Minibinder variants against a Telluria group transcriptional repressor

A tryptophan on a loop was the most distinctive residue of the target site, which also took in a helix and a long stretch of strand with both greasy and charged side chains. The target was a transcriptional repressor from the Telluria group, possibly a single domain of it, and the binder was a 63-residue minibinder. All structures and binding outcomes here were predicted by computer, and none was measured.

Target sequence: MNKALTTAHTASSATASAPRPEELIRATGARVTQPRIRVLGFLLGHDEPLTHHDILGRLPGAGFDAVTLYRVLEWLTEQGLAHRIAGGDGVWRFSANPGRDSHEHAHFQCTSCEAVTCVTDVPVPRKLKLPEGFTGDEIDLLIRGRCARCAAG

Starting binder: PPPHPPPSLLVQITVEPAEDENGEPVLEVRIDLYDRNDRGGPRPRASIEFRMSPEEFRRFLAQ

The two are predicted to dock like this:
């Protein structure tokens, strides 16, 4: 039984004050374009990280091709509005950052069903020493194991 | 050769539980460096794998 104090990320949440994609994009100082709005809004509406194929196939009325989608996703990650995860299946997945502080969560991937979820109770280092000539713009921690569902069965 | 800016990297640390040859708990750790702009998917530019005790891993993350 979930506590009533837990905030849901669904569009039906009573906290409709969550920032709109337009506002998040405008806050970067960049041009607010329809592809940016549509993609960020779609990511914000999902709890699980999504592949570009998932986004391209499920985003209604987008009217743009895969190259445009990749450019938007690259831009969103550069701005800190989204982050990417390297899954064990060799495909990028993308998830929205509702704010810059959300970049601190880890991810869990089930070794049986490959599902990826966000884990907020695990600290992730903000900085690592890297070899000379490298800049580390983002650090992700991926924990692999069996999820509760797969471990039960 | 043309000049390049330094690569912009995603550092992904992957950890899985395992056991050493004596049955003691260890973590298998892999660090991958990905080019953030690789449209072909996550293809690591470098990977290293090693084992750590859980205590060593906690210290590693705490740096």
């Amino acid at each position: 039984m979930n506590k009533a104090l837990t905030t849901a990320h669904t569009a039906s949440s009573a906290t409709a004050s969550a920032p709109r994609p337009e506002e998040l994009i405008r806050a970067t100082g960049a041009r607010v374009t329809q592809p940016r709005i549509r993609v960020l809004g779609f990511l914000l509406g999902h709890d699980e990280p999504l592949t570009h194929h998932d986004i391209l196939g499920r985003l209604p009325g987008a009217g743009f091709d895969a190259v445009t989608l990749y450019r938007v996703l690259e831009w969103l990650t550069e701005q800190g509005l989204a982050h990417r995860i390297a899954g064990g299946d060799g495909v990028w997945r993308f998830s929205a950052n509702p704010g810059r502080d959300s970049h601190e969560h880890a991810h869990f991937q089930c070794t049986s069903c490959e599902a990826v979820t966000c884990v907020t109770d695990v600290p992730v280092p903000r900085k690592l020493k890297l070899p000379e000539g490298f800049t580390g713009d983002e650090i992700d921690l991926l924990i692999r194991g069996r999820c509760a569902r797969c471990a039960a069965g | 050769p043309p000049p390049h800016p330094p690569p912009s990297l995603l550092v992904q640390i992957t950890v899985e539980p395992a056991e050493d040859e004596n049955g003691e708990p260890v973590l298998e750790v892999r660090i991958d460096l990905y080019d953030r702009n690789d449209r072909g998917g996550p293809r690591p530019r470098a990977s290293i794998e090693f084992r750590m005790s859980p205590e060593e891993f906690r210290r590693f993350l705490a740096q």

In the starting model, the binder's first strand, from Ser8 to Glu16, ran along target residues Phe134 to Arg144 and paired with them through backbone hydrogen bonds. Binder Tyr34 and the following loop lay against the target's tryptophan, Trp92, and reached its helix near Glu74. Binder Leu61, in the terminal helix, rested on target Pro125 and Leu141. Each variant was made from the best design so far, called the parent, and compared with it.

The combination of T14D, E16D and R36E was a predicted loss for binding. Binder Arg36, in the loop, had formed a salt bridge with target Asp137 and hydrogen bonds with Thr77 and Arg84. Glutamate lost these and sat near the target's Glu74 and Glu78, where repulsion was plausible. On the first strand, Asp14 shifted from target Arg144 to Leu142, while Asp16 kept the salt bridge to Arg144. No single substitution could be blamed.

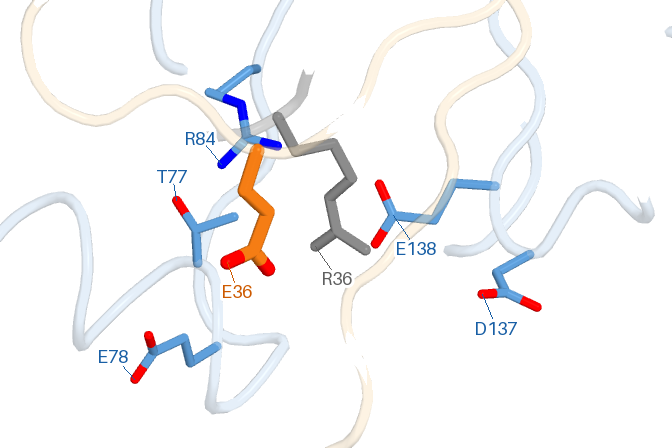
R36E near target Glu78, Arg84, Asp137 and Glu138, with the old side chain in gray, the new one in orange and target residues in blue. In every panel, a dashed line is a polar contact in that particular model; the description keeps to bonds found in a majority of the models.

For G41F, the predicted direction of binding was downward. The loop glycine had only grazed target Gly90 and Trp92, whereas phenylalanine lay against Tyr70. Elsewhere, binder Gln12, Val15 and Tyr34 lost packing on target Leu142, Ile143 and Ala86, respectively. Accommodating the ring may have shifted the binder at the expense of existing contacts.

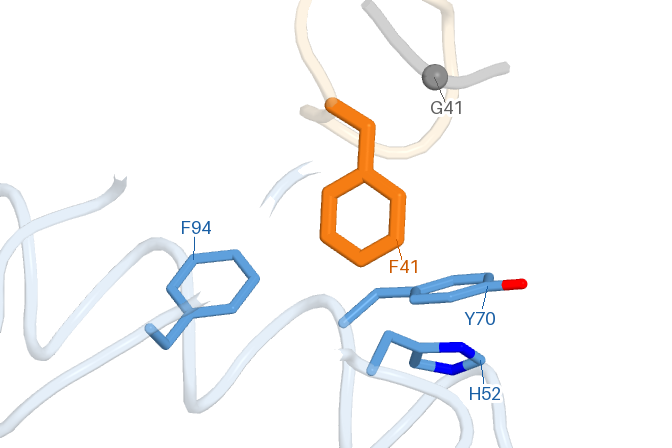
G41F with target His52, Tyr70 and Phe94, the old binder overlaid on the new pose.

Together, V11Q, V15A and R39I pushed predicted binding neither up nor down. Binder Gln11 kept valine's strand pairing and its packing on target Leu128 and Ile139, and also reached Leu130 and Gly136. Ala15 stayed paired but lost touch with target Ile143. In the loop, Ile39 exchanged a salt bridge to target Glu74 for simple packing. The preserved backbone pairing may explain the tolerance.

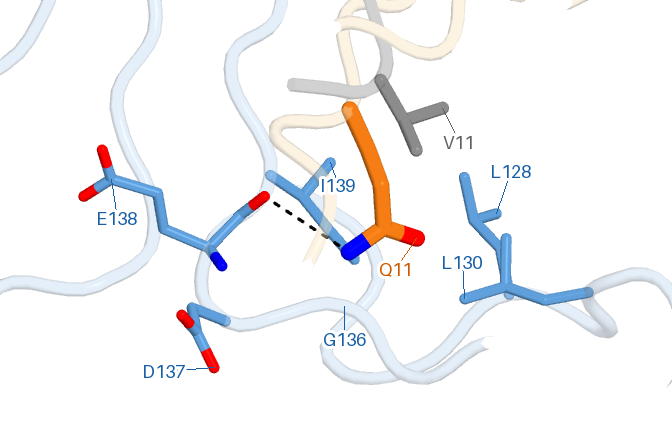
V11Q among target Leu128, Leu130, Glu138 and Ile139.

Carrying Q12H, E16Y and Y34W, the binder was impaired in predicted binding relative to the parent. Binder His12 hydrogen-bonded to target Asp140 instead of the backbone of Ala86. Tyr16 still lay against target Arg144 but had no charge for a salt bridge. On the second strand, Trp34 kept contact with target Ala86 and lost Trp92. Any of these could have contributed.

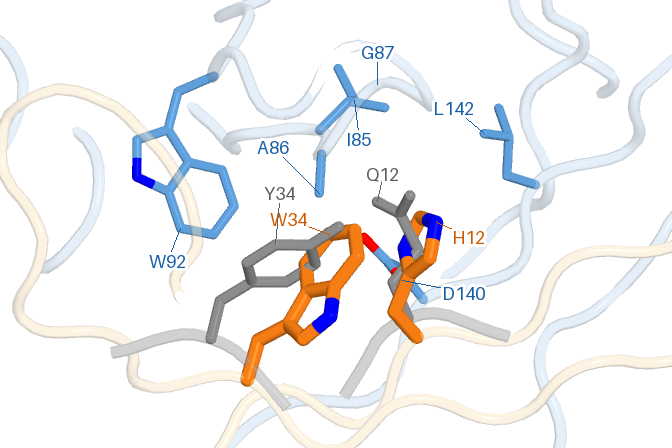
Q12H and Y34W with target Ala86, Trp92, Asp140 and Leu142.

In the R36P variant, predicted recognition of the target was about equal to the parent's. Proline gave up arginine's salt bridge to target Asp137 and its hydrogen bond to Thr77, keeping only the backbone hydrogen bond to Arg84. The arginine side chain therefore seemed dispensable, at least when that backbone contact survived.

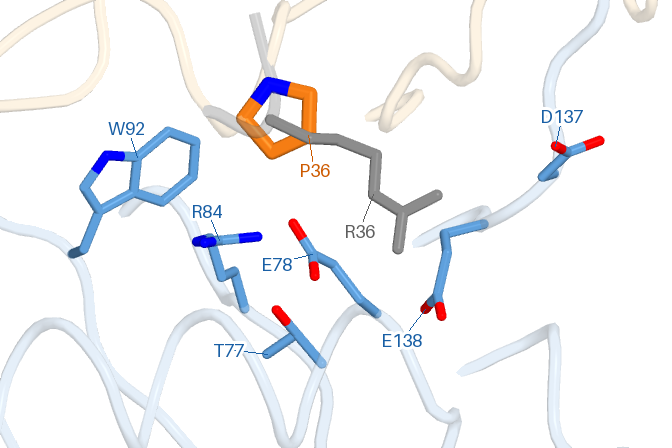
R36P near target Thr77, Arg84 and Asp137.

The set P7A, R36Q and P42V was a loss for modelled binding. Binder Pro42 had nestled among target Ala86, Gly90, Val91 and Trp92, and valine reached only Trp92. Gln36 merely brushed target Arg84, without the bond that proline had retained, and Ala7 lost a faint contact with target Gly133 and Thr135. A less well seated loop was a plausible cause, though the substitutions were not separated.

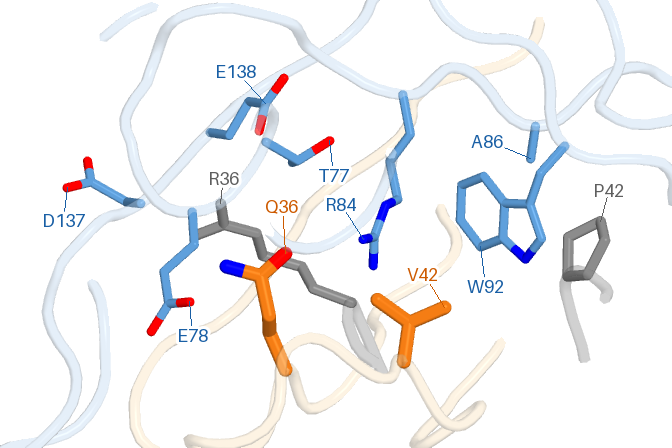
R36Q and P42V with target Arg84, Ala86, Trp92 and Asp137.

With R39W, predicted binding moved in neither direction. Binder Arg39 had formed a salt bridge with target Glu74 but also sat near the like charge of Arg71. Tryptophan instead packed on target Glu74, Thr77, Arg84 and Phe94, while binder Ser8 and Leu9 lost contacts with target Asp137 and Phe134. Gains and losses may have cancelled.

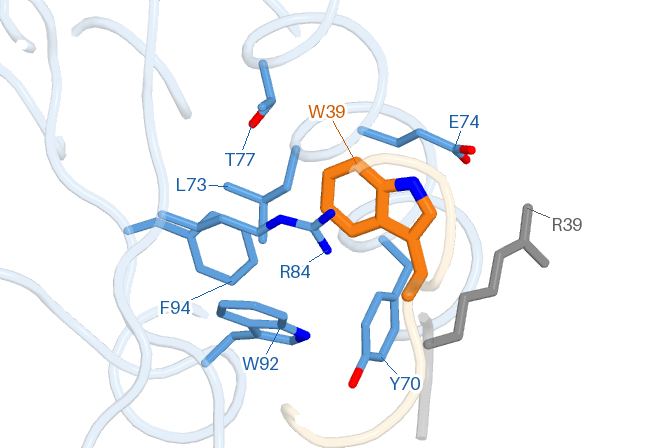
R39W with target Tyr70, Glu74, Thr77, Arg84 and Phe94.

L10E left predicted binding essentially where it was. This first-strand leucine had packed on target Arg84, Trp92 and Glu138. Glutamate gained a salt bridge to Arg84, but lost Trp92 and came close to the negative Glu138. With both charges nearby on the target, attraction was probably offset by repulsion.

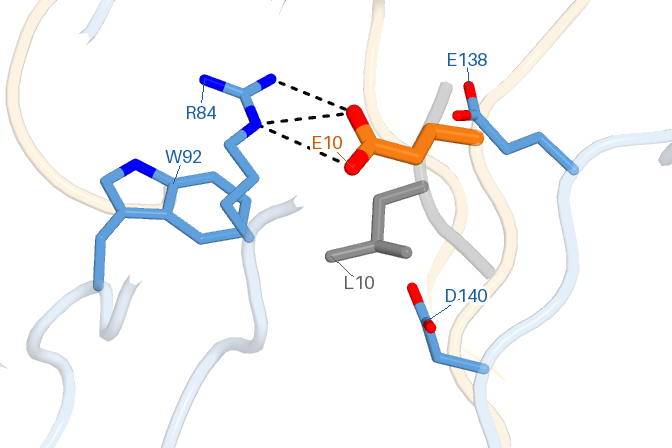
L10E with target Arg84, Trp92 and Glu138.

Carrying A46V, the binder was improved in predicted binding over the parent. Alanine, on the binder's third strand, had made no lasting contact. Valine reached target Phe134, joining binder Leu9 and Leu33 around the ring. Binder Thr14 also gained packing on target Leu142, and Arg36 lost its salt bridge to Asp137. Fuller burial of the hydrophobic ring was the likeliest explanation. This variant became the parent.

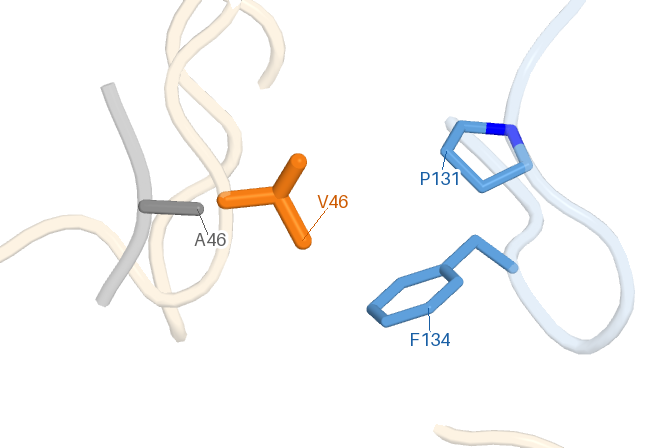
A46V beside target Pro131 and Phe134.

In the G40A variant, predicted recognition matched that of the new parent. Neither residue at this loop position held a contact with the target. Binder Leu9 picked up backbone hydrogen bonds to target Asp137 and Glu138, with no evident benefit.

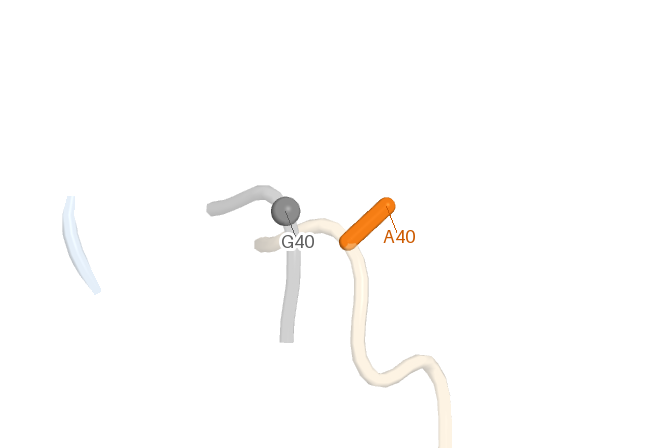
G40A, with no target residue near enough to be drawn.

E16K was a predicted loss for binding. Binder Glu16, toward the far end of the paired strand, had packed on target Arg144 and formed a salt bridge with it. Lysine scarcely touched that arginine. Made alone, this substitution suggested that the position favored a negative charge, consistent with the earlier variants in which aspartate kept the bridge and tyrosine could not.

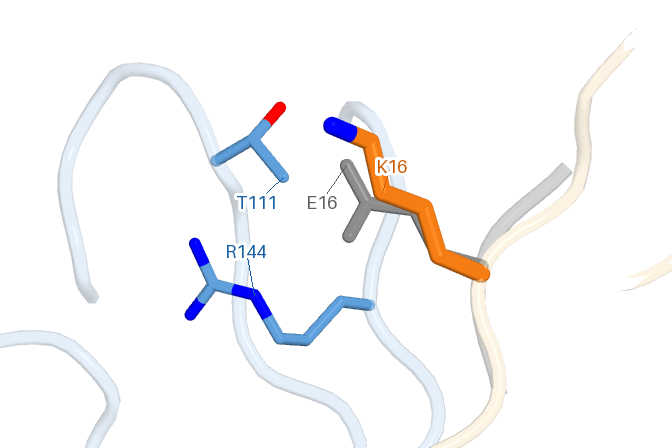
E16K with target Thr111 and Arg144.

For P6T, modelled binding showed no clear movement. Just ahead of the binder's first strand, proline and threonine both only skimmed target Gly133 and Thr135. Binder Arg36 regained its salt bridge to target Asp137 without a predicted gain, another sign that this bridge mattered little.

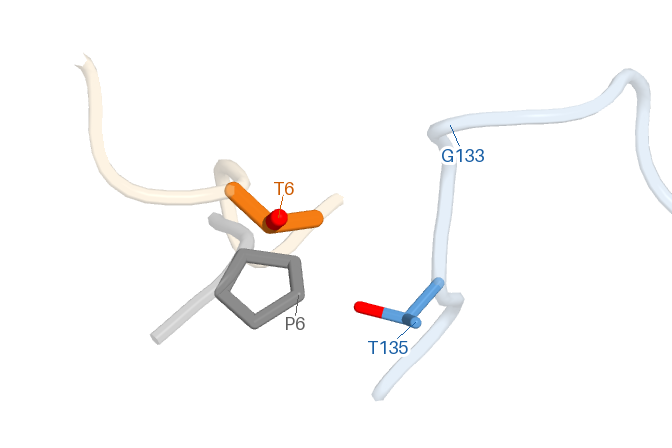
P6T beside target Gly133 and Thr135.

E19R pushed predicted binding nowhere. The position lay on the binder's first strand beyond the paired stretch, and neither side chain engaged the target. A charge reversal that had been costly opposite target Arg144 was apparently harmless here.

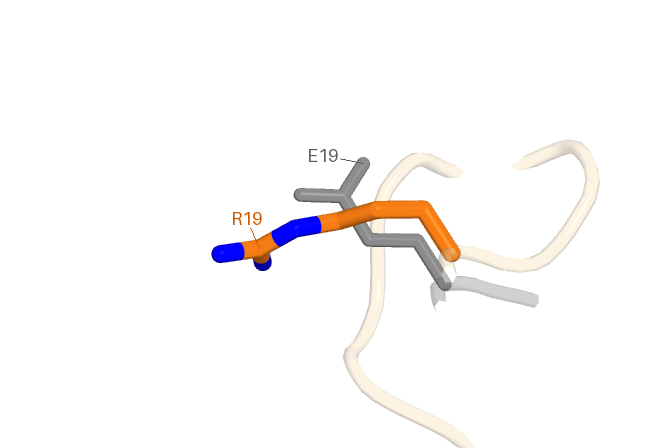
E19R, with no target residue within drawing range.

Carrying V15F, E16K and L61I, the binder was severely impaired in predicted binding. Lys16 again lost the salt bridge to target Arg144. Phe15 stayed paired but packed on target Leu141 instead of Ile143, and Ile61 largely withdrew from the target's Pro123 and Pro125. Binder Ile13 also lost its packing on target Pro125 and Leu141. The drop exceeded that for E16K alone, suggesting that one or both of the other substitutions had disturbed this hydrophobic cluster.

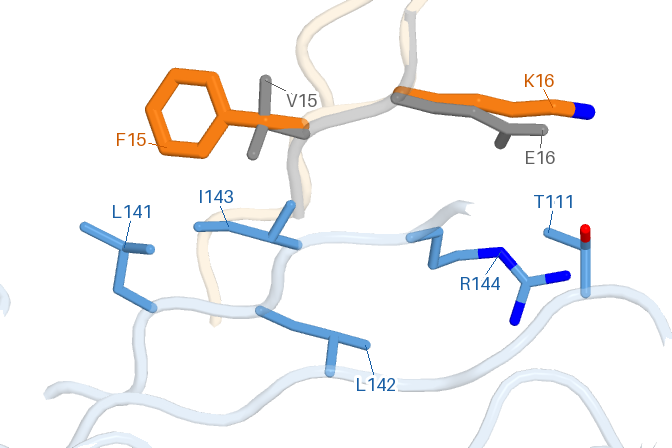
V15F and E16K with target Leu141, Ile143 and Arg144.

In the variant with I13D, D35M and L61F, predicted recognition was far poorer than in the parent. No reliable bound pose emerged, so new contacts could not be read. Binder Ile13 had sat among target Pro125, Leu128 and Leu141, where burying a charge would be expected to cost heavily. Leu61 had covered target Pro123 and Pro125, while Asp35 had only grazed Trp92. I13D was the natural suspect, but it was not tested alone.

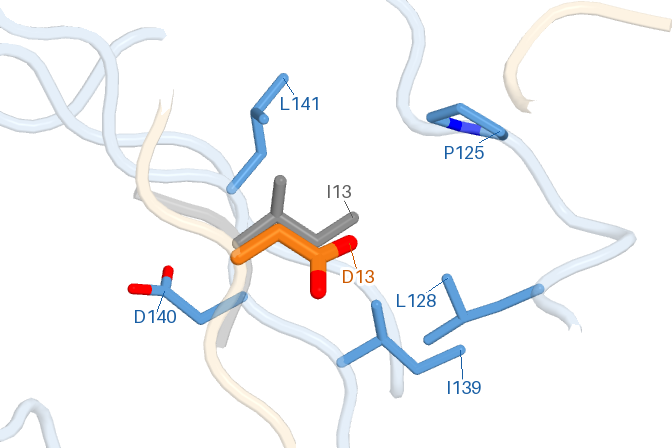
I13D with target Pro125, Leu128, Ile139 and Leu141.

The combination of L10H, V15M and F60W was binding-neutral in the prediction. Binder His10 traded leucine's packing for a hydrogen bond to the backbone of target Arg84. Met15 preserved both the strand pairing and the contact with target Ile143. In the binder's helix, Trp60 covered target Pro125 and Leu128 as phenylalanine had, and added a hydrogen bond to the backbone of Lys127. The hydrophobic coverage on that side seemed largely intact.

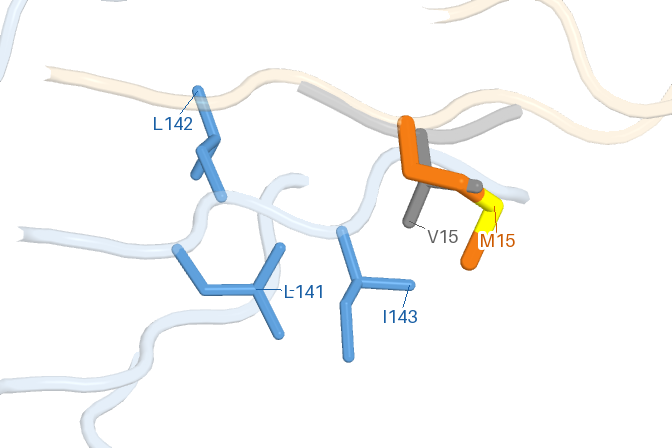
V15M with target Leu141, Leu142 and Ile143.

With R36N, P42K and R45I, predicted binding went downward. Asn36 lost the salt bridge that binder Arg36 made to target Glu138 in this parent. Lys42 left the niche formed by target Ala86, Gly90, Val91 and Trp92, and third-strand Ile45 gave up most of arginine's contact with target Phe134. Both variants that replaced Pro42 had fared worse, but each also carried other substitutions.

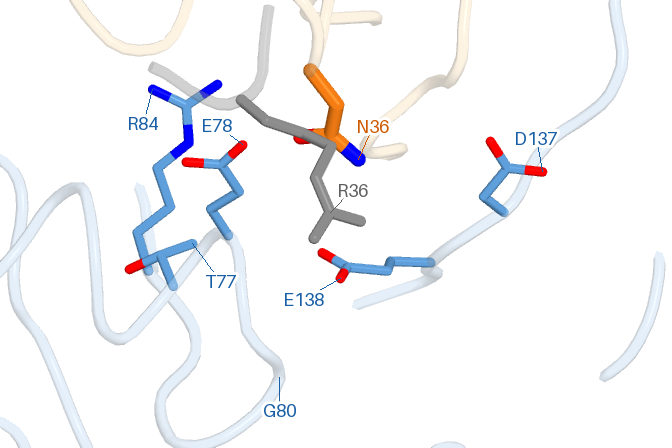
R36N near target Arg84, Asp137 and Glu138.

Together, P7I, L9M and L27F pushed predicted binding upward. Binder Pro7 had only brushed target Thr135. Isoleucine, which unlike proline has a backbone NH to donate, paired with target Gly133 and Thr135 and packed on Phe134, as binder Pro6 now also did. Met9 stayed on Phe134 but lost a backbone bond to target Asp137, and second-strand Phe27 remained off the interface. Extended pairing and better cover of Phe134 were plausible reasons, although no substitution was isolated. All three were carried into the new parent.

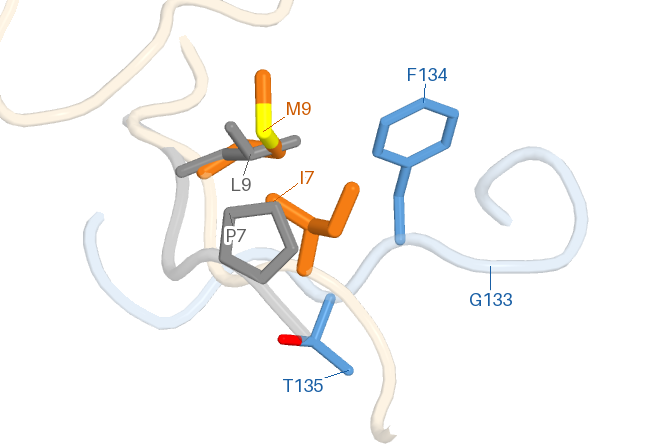
P7I and L9M with target Gly133, Phe134 and Thr135.

Carrying F60M, the binder was impaired in predicted binding relative to that parent. Binder Phe60 had spanned target Pro125 and Leu128, whereas methionine reached only Pro125. Since the tryptophan variant had kept both contacts and held level, a broad aromatic side chain appeared to suit this patch. The parent was retained.

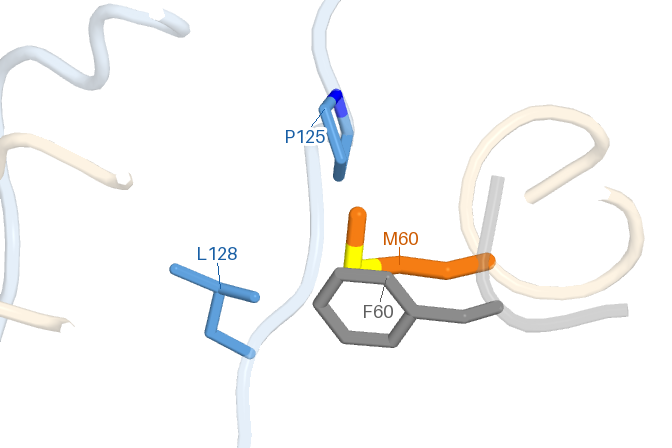
F60M with target Pro125 and Leu128.

The best design overall carried P7I, L9M, L27F and A46V. Its predicted binding was far better than that of the start, and its interface was modelled with confidence.

Final binder: PPPHPPISMLVQITVEPAEDENGEPVFEVRIDLYDRNDRGGPRPRVSIEFRMSPEEFRRFLAQ

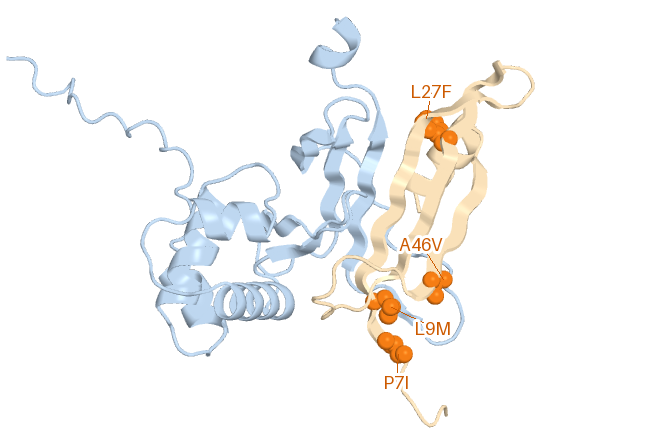
The final complex, with the target in pale blue, the binder in pale orange and the side chains that differ from the start as orange spheres.

Overall, the predictions favored a binder strand, from position 7 to 15, paired along target Gly133 to Arg144, with nonpolar side chains gathered around target Phe134. Valine at binder position 46 had the most direct support, while isoleucine at 7 and methionine at 9 were supported only as part of a group. The patch around target Pro125, Leu128 and Leu141 appeared to want isoleucine at binder position 13, an aromatic ring at 60 and leucine at 61. Target Arg144 favored an acidic partner at 16. Near target Trp92, binder Tyr34 and Pro42 seemed worth keeping, on evidence from combined substitutions only.

Binder positions 6, 10, 19, 36, 39 and 40 each tolerated a substitution without predicted gain. The predictions argued against lysine at 16, methionine at 60 and phenylalanine at 41 and, less directly, against a buried charge at 13, a bulky ring at 15 or an acid at 36 facing the target's glutamates.